Researcher: The target is a DUF1059 domain-containing protein from unclassified Acidobacteriota, possibly a single domain of it: MAKVLKCGEVFAGCDTVIYGKDEDEVLAKEEQHARDDHNMTMIPMDTIKEMANHIQDGAQPRRRWFGFR

The starting antibody Fv is: VH: QVQLQESGPGLVKPSETLSLTCTVSGGEIRYLYWSWIRQPPGKGLEWIGYIFLSYVVDYNPSLKSRVTISVDTAKNQFSLNLNSVTAADTAVYYCARADNTADKNGHHHSAMDVWGQGTPVTVSS VL: DIVMTQSPLSLPVTPGEPASMSCRSSQSLNRNNGPARLDWYLQKPGQSPQLLIYLVSNRYSGVSDRFSGSGSGTNFTLKISRVEAEDVGVYYCMQTSYRPLTFGPGTKVDIK

Folding the sequences together gives this model.
Amino acid sequence: MAKVLKCGEVFAGCDTVIYGKDEDEVLAKEEQHARDDHNMTMIPMDTIKEMANHIQDGAQPRRRWFGFR
Amino acid sequence: QVQLQESGPGLVKPSETLSLTCTVSGGEIRYLYWSWIRQPPGKGLEWIGYIFLSYVVDYNPSLKSRVTISVDTAKNQFSLNLNSVTAADTAVYYCARADNTADKNGHHHSAMDVWGQGTPVTVSS
Amino acid sequence: DIVMTQSPLSLPVTPGEPASMSCRSSQSLNRNNGPARLDWYLQKPGQSPQLLIYLVSNRYSGVSDRFSGSGSGTNFTLKISRVEAEDVGVYYCMQTSYRPLTFGPGTKVDIK
């Protein structure tokens, strides 16, 4: 079962959706996204915990799935 | 109290791989940043890299082609591998925790607040 | 990469007197007009480094109020209001505003 994090639930205005096989992969991908796209050297602990709280179960969309790419 | 302890061989032959482990006790390894730092004899501190959640966040560019940092969360350990060593890699190696919590004024910092005691490594024939 | 420099590289001190040392960065550490991420460490002879000051001016838990940090942009200062013999060692600044993280070369503090 894939895990999903919508970046906008943590960083206002962020349209990125992160998928992973488990919570740790999602958190690691979002950490790298924040470093690259939100100009952070390290993510605050409270923000990391907020990210974890917004991770949900979800299937990755297949090609041509409308609405959530 | 969180404590860090480096371990590994003190002597490594040139061209071989230096392998060190840092054992974390008294705290969890998740959600924090973990660093390796080294200090050649009589010289200053050199940051090697840091890691988050079994992923490497960044390496020192001067070492990036030879270095790997990894985490074993089940053992509460993180490790350093440095390939193809030369005498220039002789140093004391430290592990450290980078604290990413807010201070009492709400400011987030990334200072290294807990250090291991350091482990000397000599690269020699 | 951010190059950090420190001066003086060697600082002889007299116990009971004040001491001051500086740290400079090759570019401003105040990202997006936020706080500079500049820390100070002391490495006493034969010991691991220990954190003294984080985020320019905040003393770490247990650090004497004789130590104070200040600065912004590219210029930072560490002051000891009254030097004690146990303050001997090498003082390193470190920036964590930009990747890769970089240390200064250190200021070695010795008793005259």
């Amino acid at each position: 079962m894939a895990k999903v994090l919508k970046c906008g639930e943590v960083f206002a205005g962020c349209d990125t959706v992160i998928y992973g096989k488990d919570e740790d992969e999602v958190l690691a991908k979002e950490e790298q996204h924040a470093r690259d796209d939100h100009n952070m050297t390290m993510i605050p602990m409270d923000t990391i915990k907020e990210m974890a709280n917004h991770i949900q179960d979800g299937a990755q969309p297949r090609r041509r799935w409308f609405g959530f790419r | 109290q969180v404590q860090l302890q480096e371990s590994g061989p003190g002597l490594v032959k040139p061209s071989e791989t230096l392998s060190l482990t840092c054992t974390v006790s008294g705290g969890e390894i998740r959600y924090l940043y973990w660093s390796w730092i080294r200090q050649p004899p009589g010289k200053g501190l050199e940051w090697i890299g840091y890691i988050f959640l079994s992923y490497v966040v960044d390496y020192n560019p001067s070492l990036k082609s030879r270095v790997t940092i990894s985490v074993d969360t089940a053992k509460n350990q993180f490790s350093l591998n440095l390939n193809s060593v030369t005498a220039a890699d002789t140093a004391v190696y430290y592990c450290a925790r980078a604290d990413n919590t807010a201070d009492k004024n709400g400011h987030h910092h990334s200072a290294m607040d807990v250090w291991g005691q350091g482990t000397p490594v000599t690269v020699s024939s | 990469d951010i190059v950090m420099t420190q001066s003086p590289l060697s600082l002889p001190v007299t116990p009971g007197e004040p001491a001051s040392m500086s740290c400079r960065s090759s570019q401003s550490l105040n990202r997006n007009n936020g706080p500079a991420r500049l820390d100070w460490y002391l490495q006493k002879p034969g010991q691991s480094p220990q954190l003294l000051i984080y985020l320019v001016s905040n003393r770490y838990s247990g650090v004497s109020d004789r130590f104070s940090g200040s600065g912004s942009g590219t210029n930072f200062t560490l002051k000891i209001s009254r030097v004690e013999a146990e303050d001997v060692g090498v003082y390193y600044c470190m920036q964590t505003s930009y990747r890769p993280l970089t240390f200064g070369p250190g200021t070695k503090v010795d008793i005259k």

Where does it sit?

Modeller: The heavy-chain loops cover a helical face around target L27, E31 and R35, plus the stretch from M42 to I48. The light chain meets target loop residues N39 and T41. Numbering is sequential along each chain. All structures and binding effects here are predictions, not experimental findings.

Researcher: Is heavy-chain Y31S+A98P+T101S with light-chain Y98F bad news for binding?

Modeller: Yes, predicted binding suffers. Heavy-chain Y31, in CDR-H1, lies against target L27, M45, I48 and K49, whereas serine only grazes M45. Heavy-chain S101 loses target M45, while P98 keeps M42, and light-chain F98 stays peripheral. Losing the ring is a plausible cause, but the edits come together.

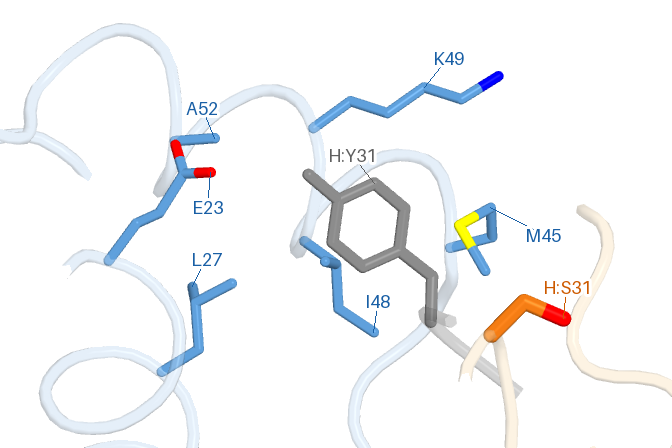
Heavy-chain Y31S near target L27, M45 and I48, with the old side chain gray, the new one orange and target residues blue. Here and below, any dashes link polar atoms that lie close in one sampled model; the description keeps to bonds found in a majority of the models.

Researcher: Does heavy-chain Y55L+T101L+H108W with light-chain R31L leave binding unchanged?

Modeller: No, predicted binding goes down. The original heavy-chain residues rest on target A28, M45 and P44 respectively, and light-chain R31 hydrogen-bonds to target N39, which a leucine side chain cannot do. The variant has no reliable placement, so its contacts are unknown.

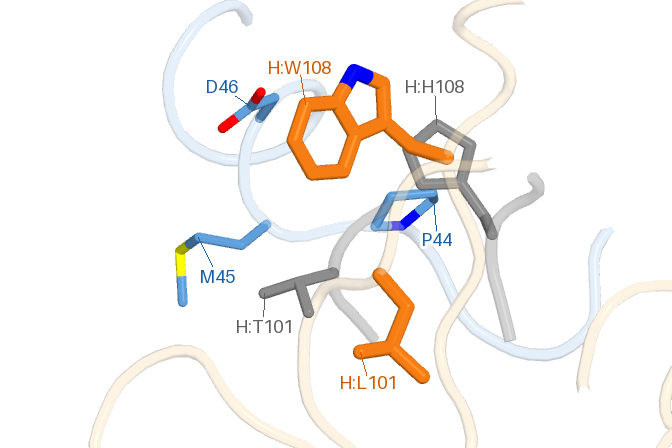
Heavy-chain H108W+T101L near target P44, M45 and D46.

Researcher: With heavy-chain Y55R+S110L and light-chain Y98S+R99G, would the complex be more or less stable?

Modeller: Far less stable, in the prediction. Heavy-chain Y55 and S110 normally touch target A28 and M42, while light-chain Y98 and R99 lie near target T41 and R35. Several loops change at once and no dependable pose emerges, so the cause stays open.

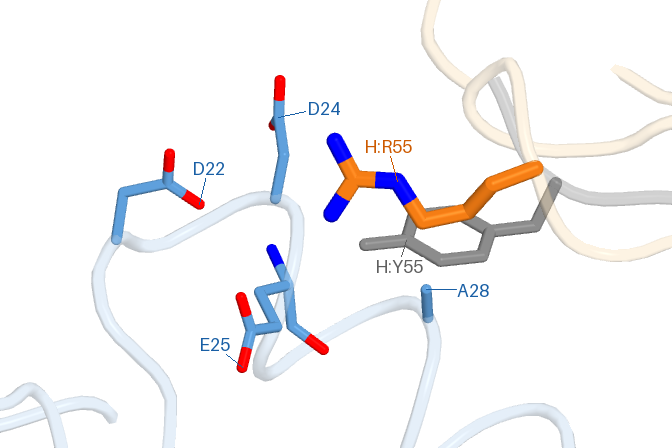
Heavy-chain Y55R near target D24, E25 and A28.

Researcher: Does heavy-chain S110N with light-chain R99H spell trouble for binding?

Modeller: No, the predicted news is neutral, and the reference stays. Heavy-chain N110 sits against target M42 as serine does. Light-chain H99 replaces a positive charge near target R35 with packing on R35 and T41, but light-chain R31 loses its bond to the target N39 backbone. These changes may offset each other.

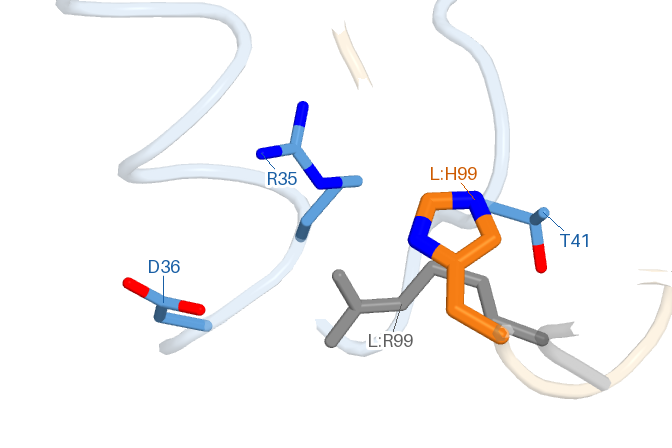
Light-chain R99H near target R35, D36 and T41.

Researcher: Is binding unchanged by heavy-chain Y33I+F52V+L53G with light-chain R31T?

Modeller: No, computed binding falls a long way, with no trustworthy pose. Heavy-chain Y33 hydrogen-bonds to target E31 and the I43 backbone, F52 covers target L27, E31 and I48, and L53 meets target D24 and L27. Shrinking them all probably hollows out the interface, though light-chain R31 also changes at target N39.

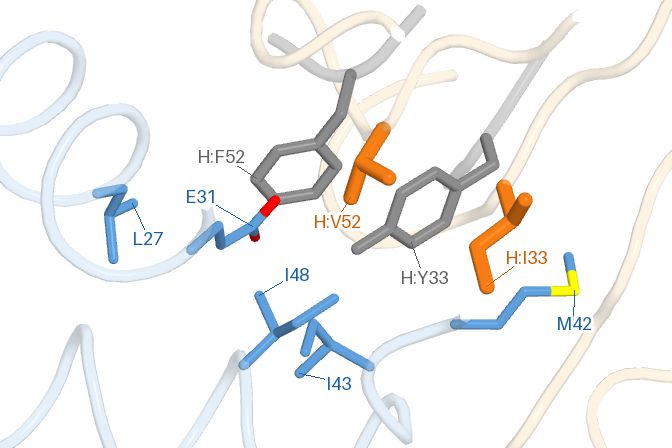
Heavy-chain Y33I+F52V near target L27, E31, M42 and I48.

Researcher: Would heavy-chain N100M make the complex more or less stable?

Modeller: Less stable, as modelled. Heavy-chain N100, in CDR-H3, hydrogen-bonds to the target backbone at I43 and M45. Methionine's position is uncertain, but it lacks asparagine's amide, which suggests that this spot needs a polar partner despite the greasy target M45 nearby.

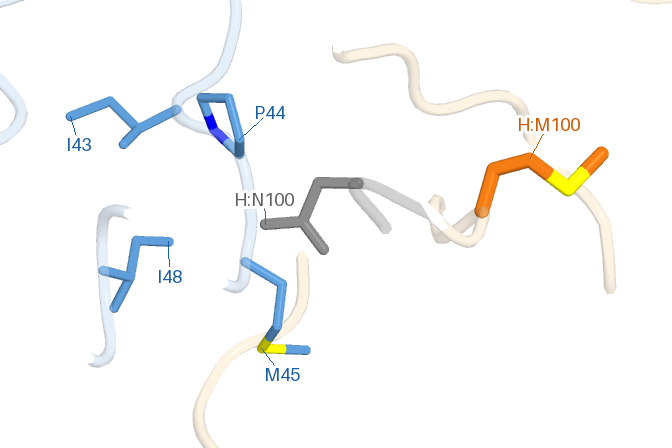
Heavy-chain N100M, laid onto the reference pose, near target I43, P44 and M45.

Researcher: Is heavy-chain Y31R bad news?

Modeller: Yes, predicted binding weakens. Arginine forms salt bridges with target E23 and D24 and keeps L27, but gives up M45, I48 and K49. Heavy-chain Y50 also loses its bond to the target T41 backbone. Heavy-chain R30 already pairs with those acids in the reference, so more charge may be worth less than the ring's packing.

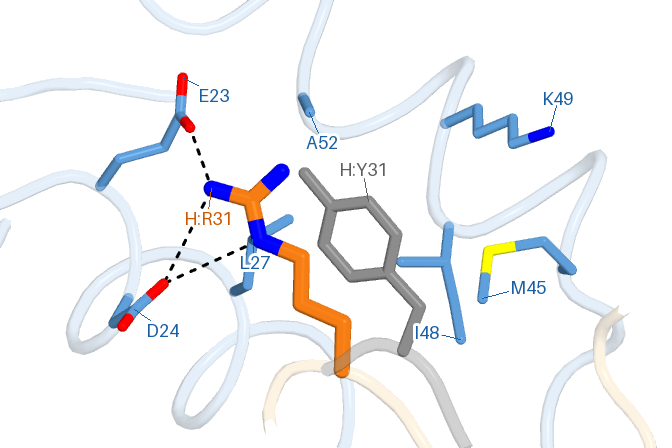
Heavy-chain Y31R near target E23, D24, L27 and I48.

Researcher: Does heavy-chain Y50F+N100L+T101A with light-chain S97R leave binding where it is?

Modeller: No, it is predicted to drop. Heavy-chain Y50 and light-chain S97 both hydrogen-bond with target T41, and heavy-chain T101 touches target M45. The edits remove Y50's hydroxyl and, again, N100's amide. Lost polar anchors are a reasonable guess, but the pose is too uncertain to confirm it.

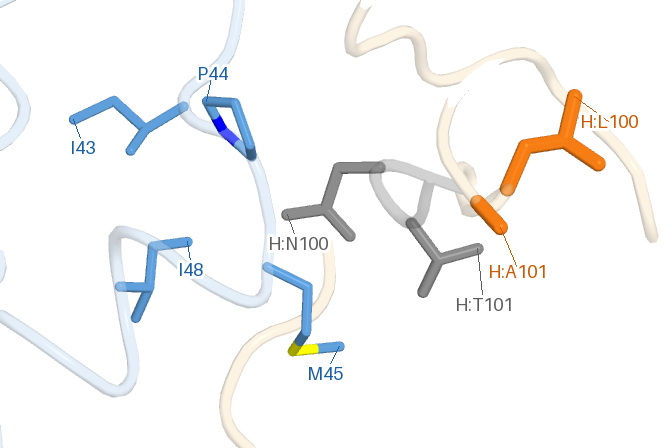
Heavy-chain N100L+T101A, laid onto the reference pose, near target I43, P44 and M45.

Researcher: If heavy-chain H108K goes in, is the complex more or less stable?

Modeller: More stable in the prediction, so this becomes the reference. The CDR-H3 histidine rests on target P44, whereas lysine reaches M40 and T47. Heavy-chain N100 trades its bond to the target I43 backbone for one to D46, and Y33 gains packing on target I43. The long, flexible side chain may let the loop settle more favorably.

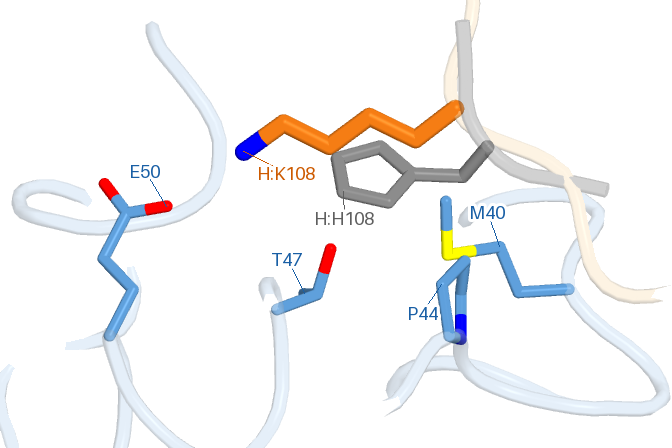
Heavy-chain H108K, with the old binder laid onto the new pose, near target M40, P44 and T47.

Researcher: Is light-chain R99F bad for binding?

Modeller: Yes, modelled binding suffers. This CDR-L3 arginine now lies against target R35 and T41, despite sharing R35's charge. Phenylalanine only brushes T41, and heavy-chain L53 loses target A28. Here, lost packing seems to outweigh any relief from repulsion.

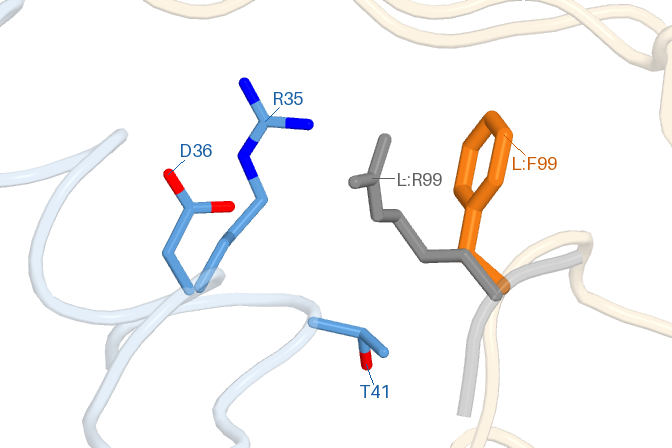
Light-chain R99F near target R35, D36 and T41.

Researcher: Does binding hold steady with heavy-chain K108T and light-chain S97I?

Modeller: No, predicted binding declines. Threonine gives up target M40 and T47 and hardly reaches M42 and P44, while light-chain I97 loses a faint touch on target T41. Heavy-chain N100 also lets go of target D46. That fits a need for length at 108, although this pair doesn't isolate it.

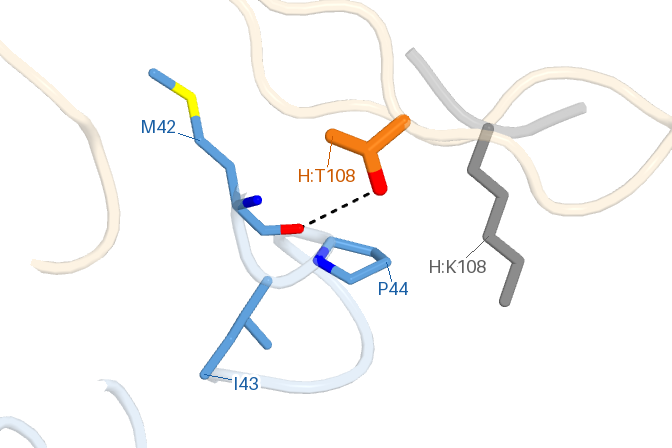
Heavy-chain K108T, with the old binder laid onto the new pose, near target M42, I43 and P44.

Researcher: Would heavy-chain D58E+N100Q+H109A+S110N give a more or less stable complex?

Modeller: A more stable one, by prediction, and the whole set enters the reference. Heavy-chain Q100 retains an amide and the hydrogen bonds to target D46 and the M45 and D46 backbone. Heavy-chain K108 gains a salt bridge with target D46, and N110 stays on target M42. Positions 58 and 109 make little or no contact, before or after. The new charge pair may help, but no single edit can take credit.

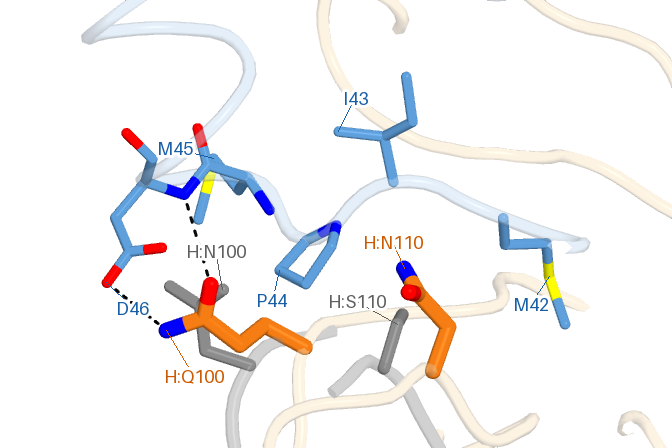
Heavy-chain N100Q+S110N near target M42, P44, M45 and D46.

Researcher: Is heavy-chain Y31K+L32I+A98R with light-chain R31Q bad news for binding?

Modeller: Yes, computed binding is weaker. Heavy-chain K31 keeps target L27 and I48 but loses K49, and I32 slips away from target M45. Light-chain Q31 bonds to target N39's backbone instead of its side chain. Heavy-chain R98 gains a bond to the target I43 backbone, yet Q100 loses its bonds to the target's M45 and D46 backbone, perhaps a poor trade.

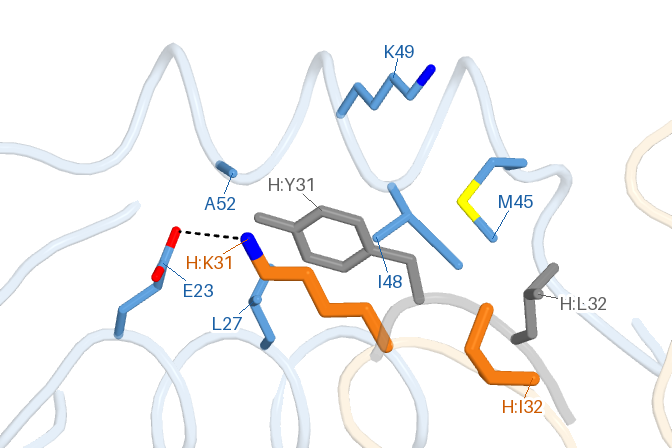
Heavy-chain Y31K+L32I near target L27, M45, I48 and K49.

Researcher: On the current reference, does light-chain R99F leave binding unchanged?

Modeller: Yes, predicted binding is about the same, and the edit isn't kept. This time phenylalanine preserves the packing on target R35 and T41. It sheds both the repulsion from R35 and a salt bridge with target D36, which may cancel out. The same edit evidently depends on its surroundings.

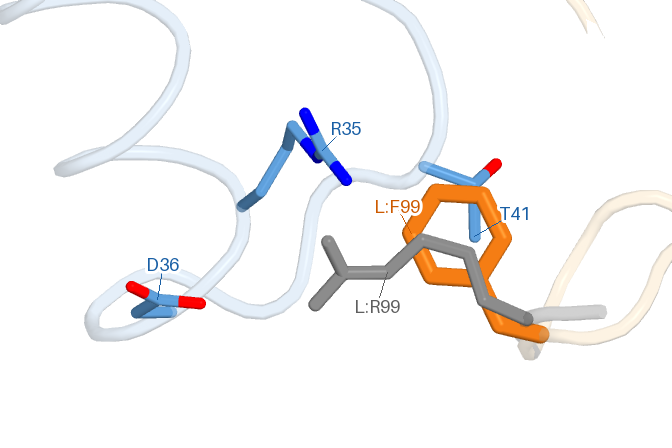
Light-chain R99F beside target R35, D36 and T41.

Researcher: With heavy-chain V56S and light-chain N33H, is the complex more or less stable?

Modeller: More stable as modelled, and both edits join the reference. The CDR-H2 valine has no lasting contact, while serine sits against target A28 and hydrogen-bonds to E31 and R35. Light-chain position 33 stays clear of the target, and bonds to target T41 and N39 are lost elsewhere. A small hydroxyl between charged residues is the likelier explanation, though it isn't tried alone.

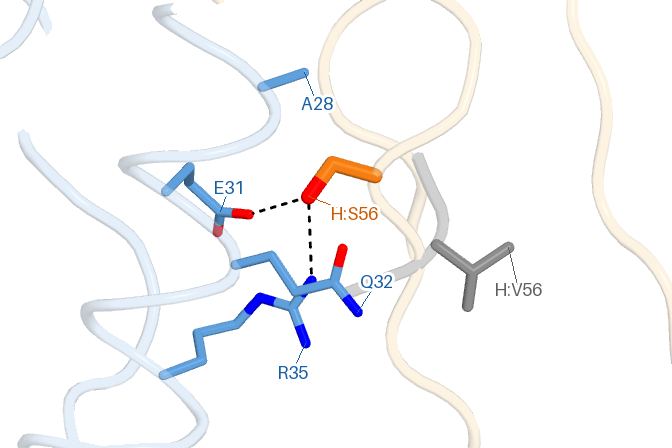
Heavy-chain V56S, with the old binder laid onto the new pose, near target A28, E31 and R35.

Researcher: Is heavy-chain L53D+S56I bad news?

Modeller: Yes, predicted binding suffers badly, and no convincing pose remains. Heavy-chain L53 lies on target D24, L27 and A28, so aspartate would put a negative charge beside D24 and a hydrophobic patch. Isoleucine removes the hydroxyl at heavy-chain 56 that suits target E31 and R35. Either could contribute.

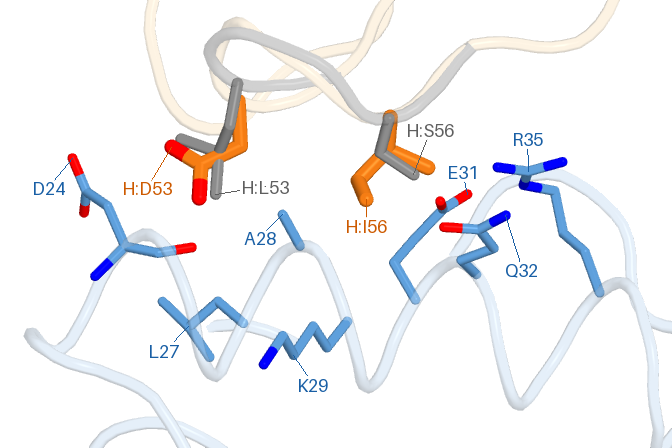
Heavy-chain L53D+S56I, laid onto the reference pose, near target D24, L27, E31 and R35.

Researcher: Which design comes out best overall?

Modeller: The one with heavy-chain V56S+D58E+N100Q+H108K+H109A+S110N and light-chain N33H. Its predicted binding is far better than the start's, with moderate confidence in the interface: VH: QVQLQESGPGLVKPSETLSLTCTVSGGEIRYLYWSWIRQPPGKGLEWIGYIFLSYSVEYNPSLKSRVTISVDTAKNQFSLNLNSVTAADTAVYYCARADQTADKNGHKANAMDVWGQGTPVTVSS VL: DIVMTQSPLSLPVTPGEPASMSCRSSQSLNRNHGPARLDWYLQKPGQSPQLLIYLVSNRYSGVSDRFSGSGSGTNFTLKISRVEAEDVGVYYCMQTSYRPLTFGPGTKVDIK

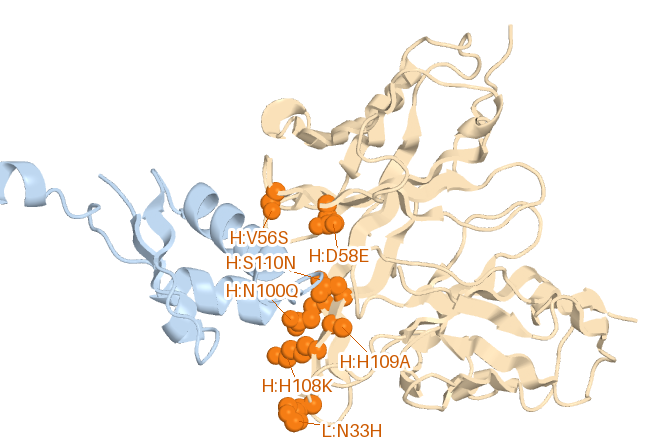
The final complex, with the target pale blue, the binder pale orange and side chains that differ from the start as orange spheres.

Researcher: So what does this target want from a binder?

Modeller: The predictions favor aromatic and hydrophobic packing with well-placed polar groups around it. Heavy-chain Y31, Y33, F52 and L53 cover target L27, A28, M42 and I48, with Y33 also bonding to target E31. Heavy-chain R30 pairs with target E23 and D24, a small hydroxyl at 56 meets target E31 and R35, and E58 ends up paired with R35. In CDR-H3, they favor an amide at 100 for the target's M45 and D46 backbone, and lysine at 108 near target D46. The light chain holds target N39 and T41, and its position 99 seems to tolerate different side chains if they keep their packing.

The predictions argue against trading heavy-chain Y31 for a charge or making heavy-chain 100 hydrophobic. On evidence from combined edits only, they also discourage shrinking the central aromatics, shortening heavy-chain K108, or putting an acid at heavy-chain 53 and a bulky hydrophobe at 56.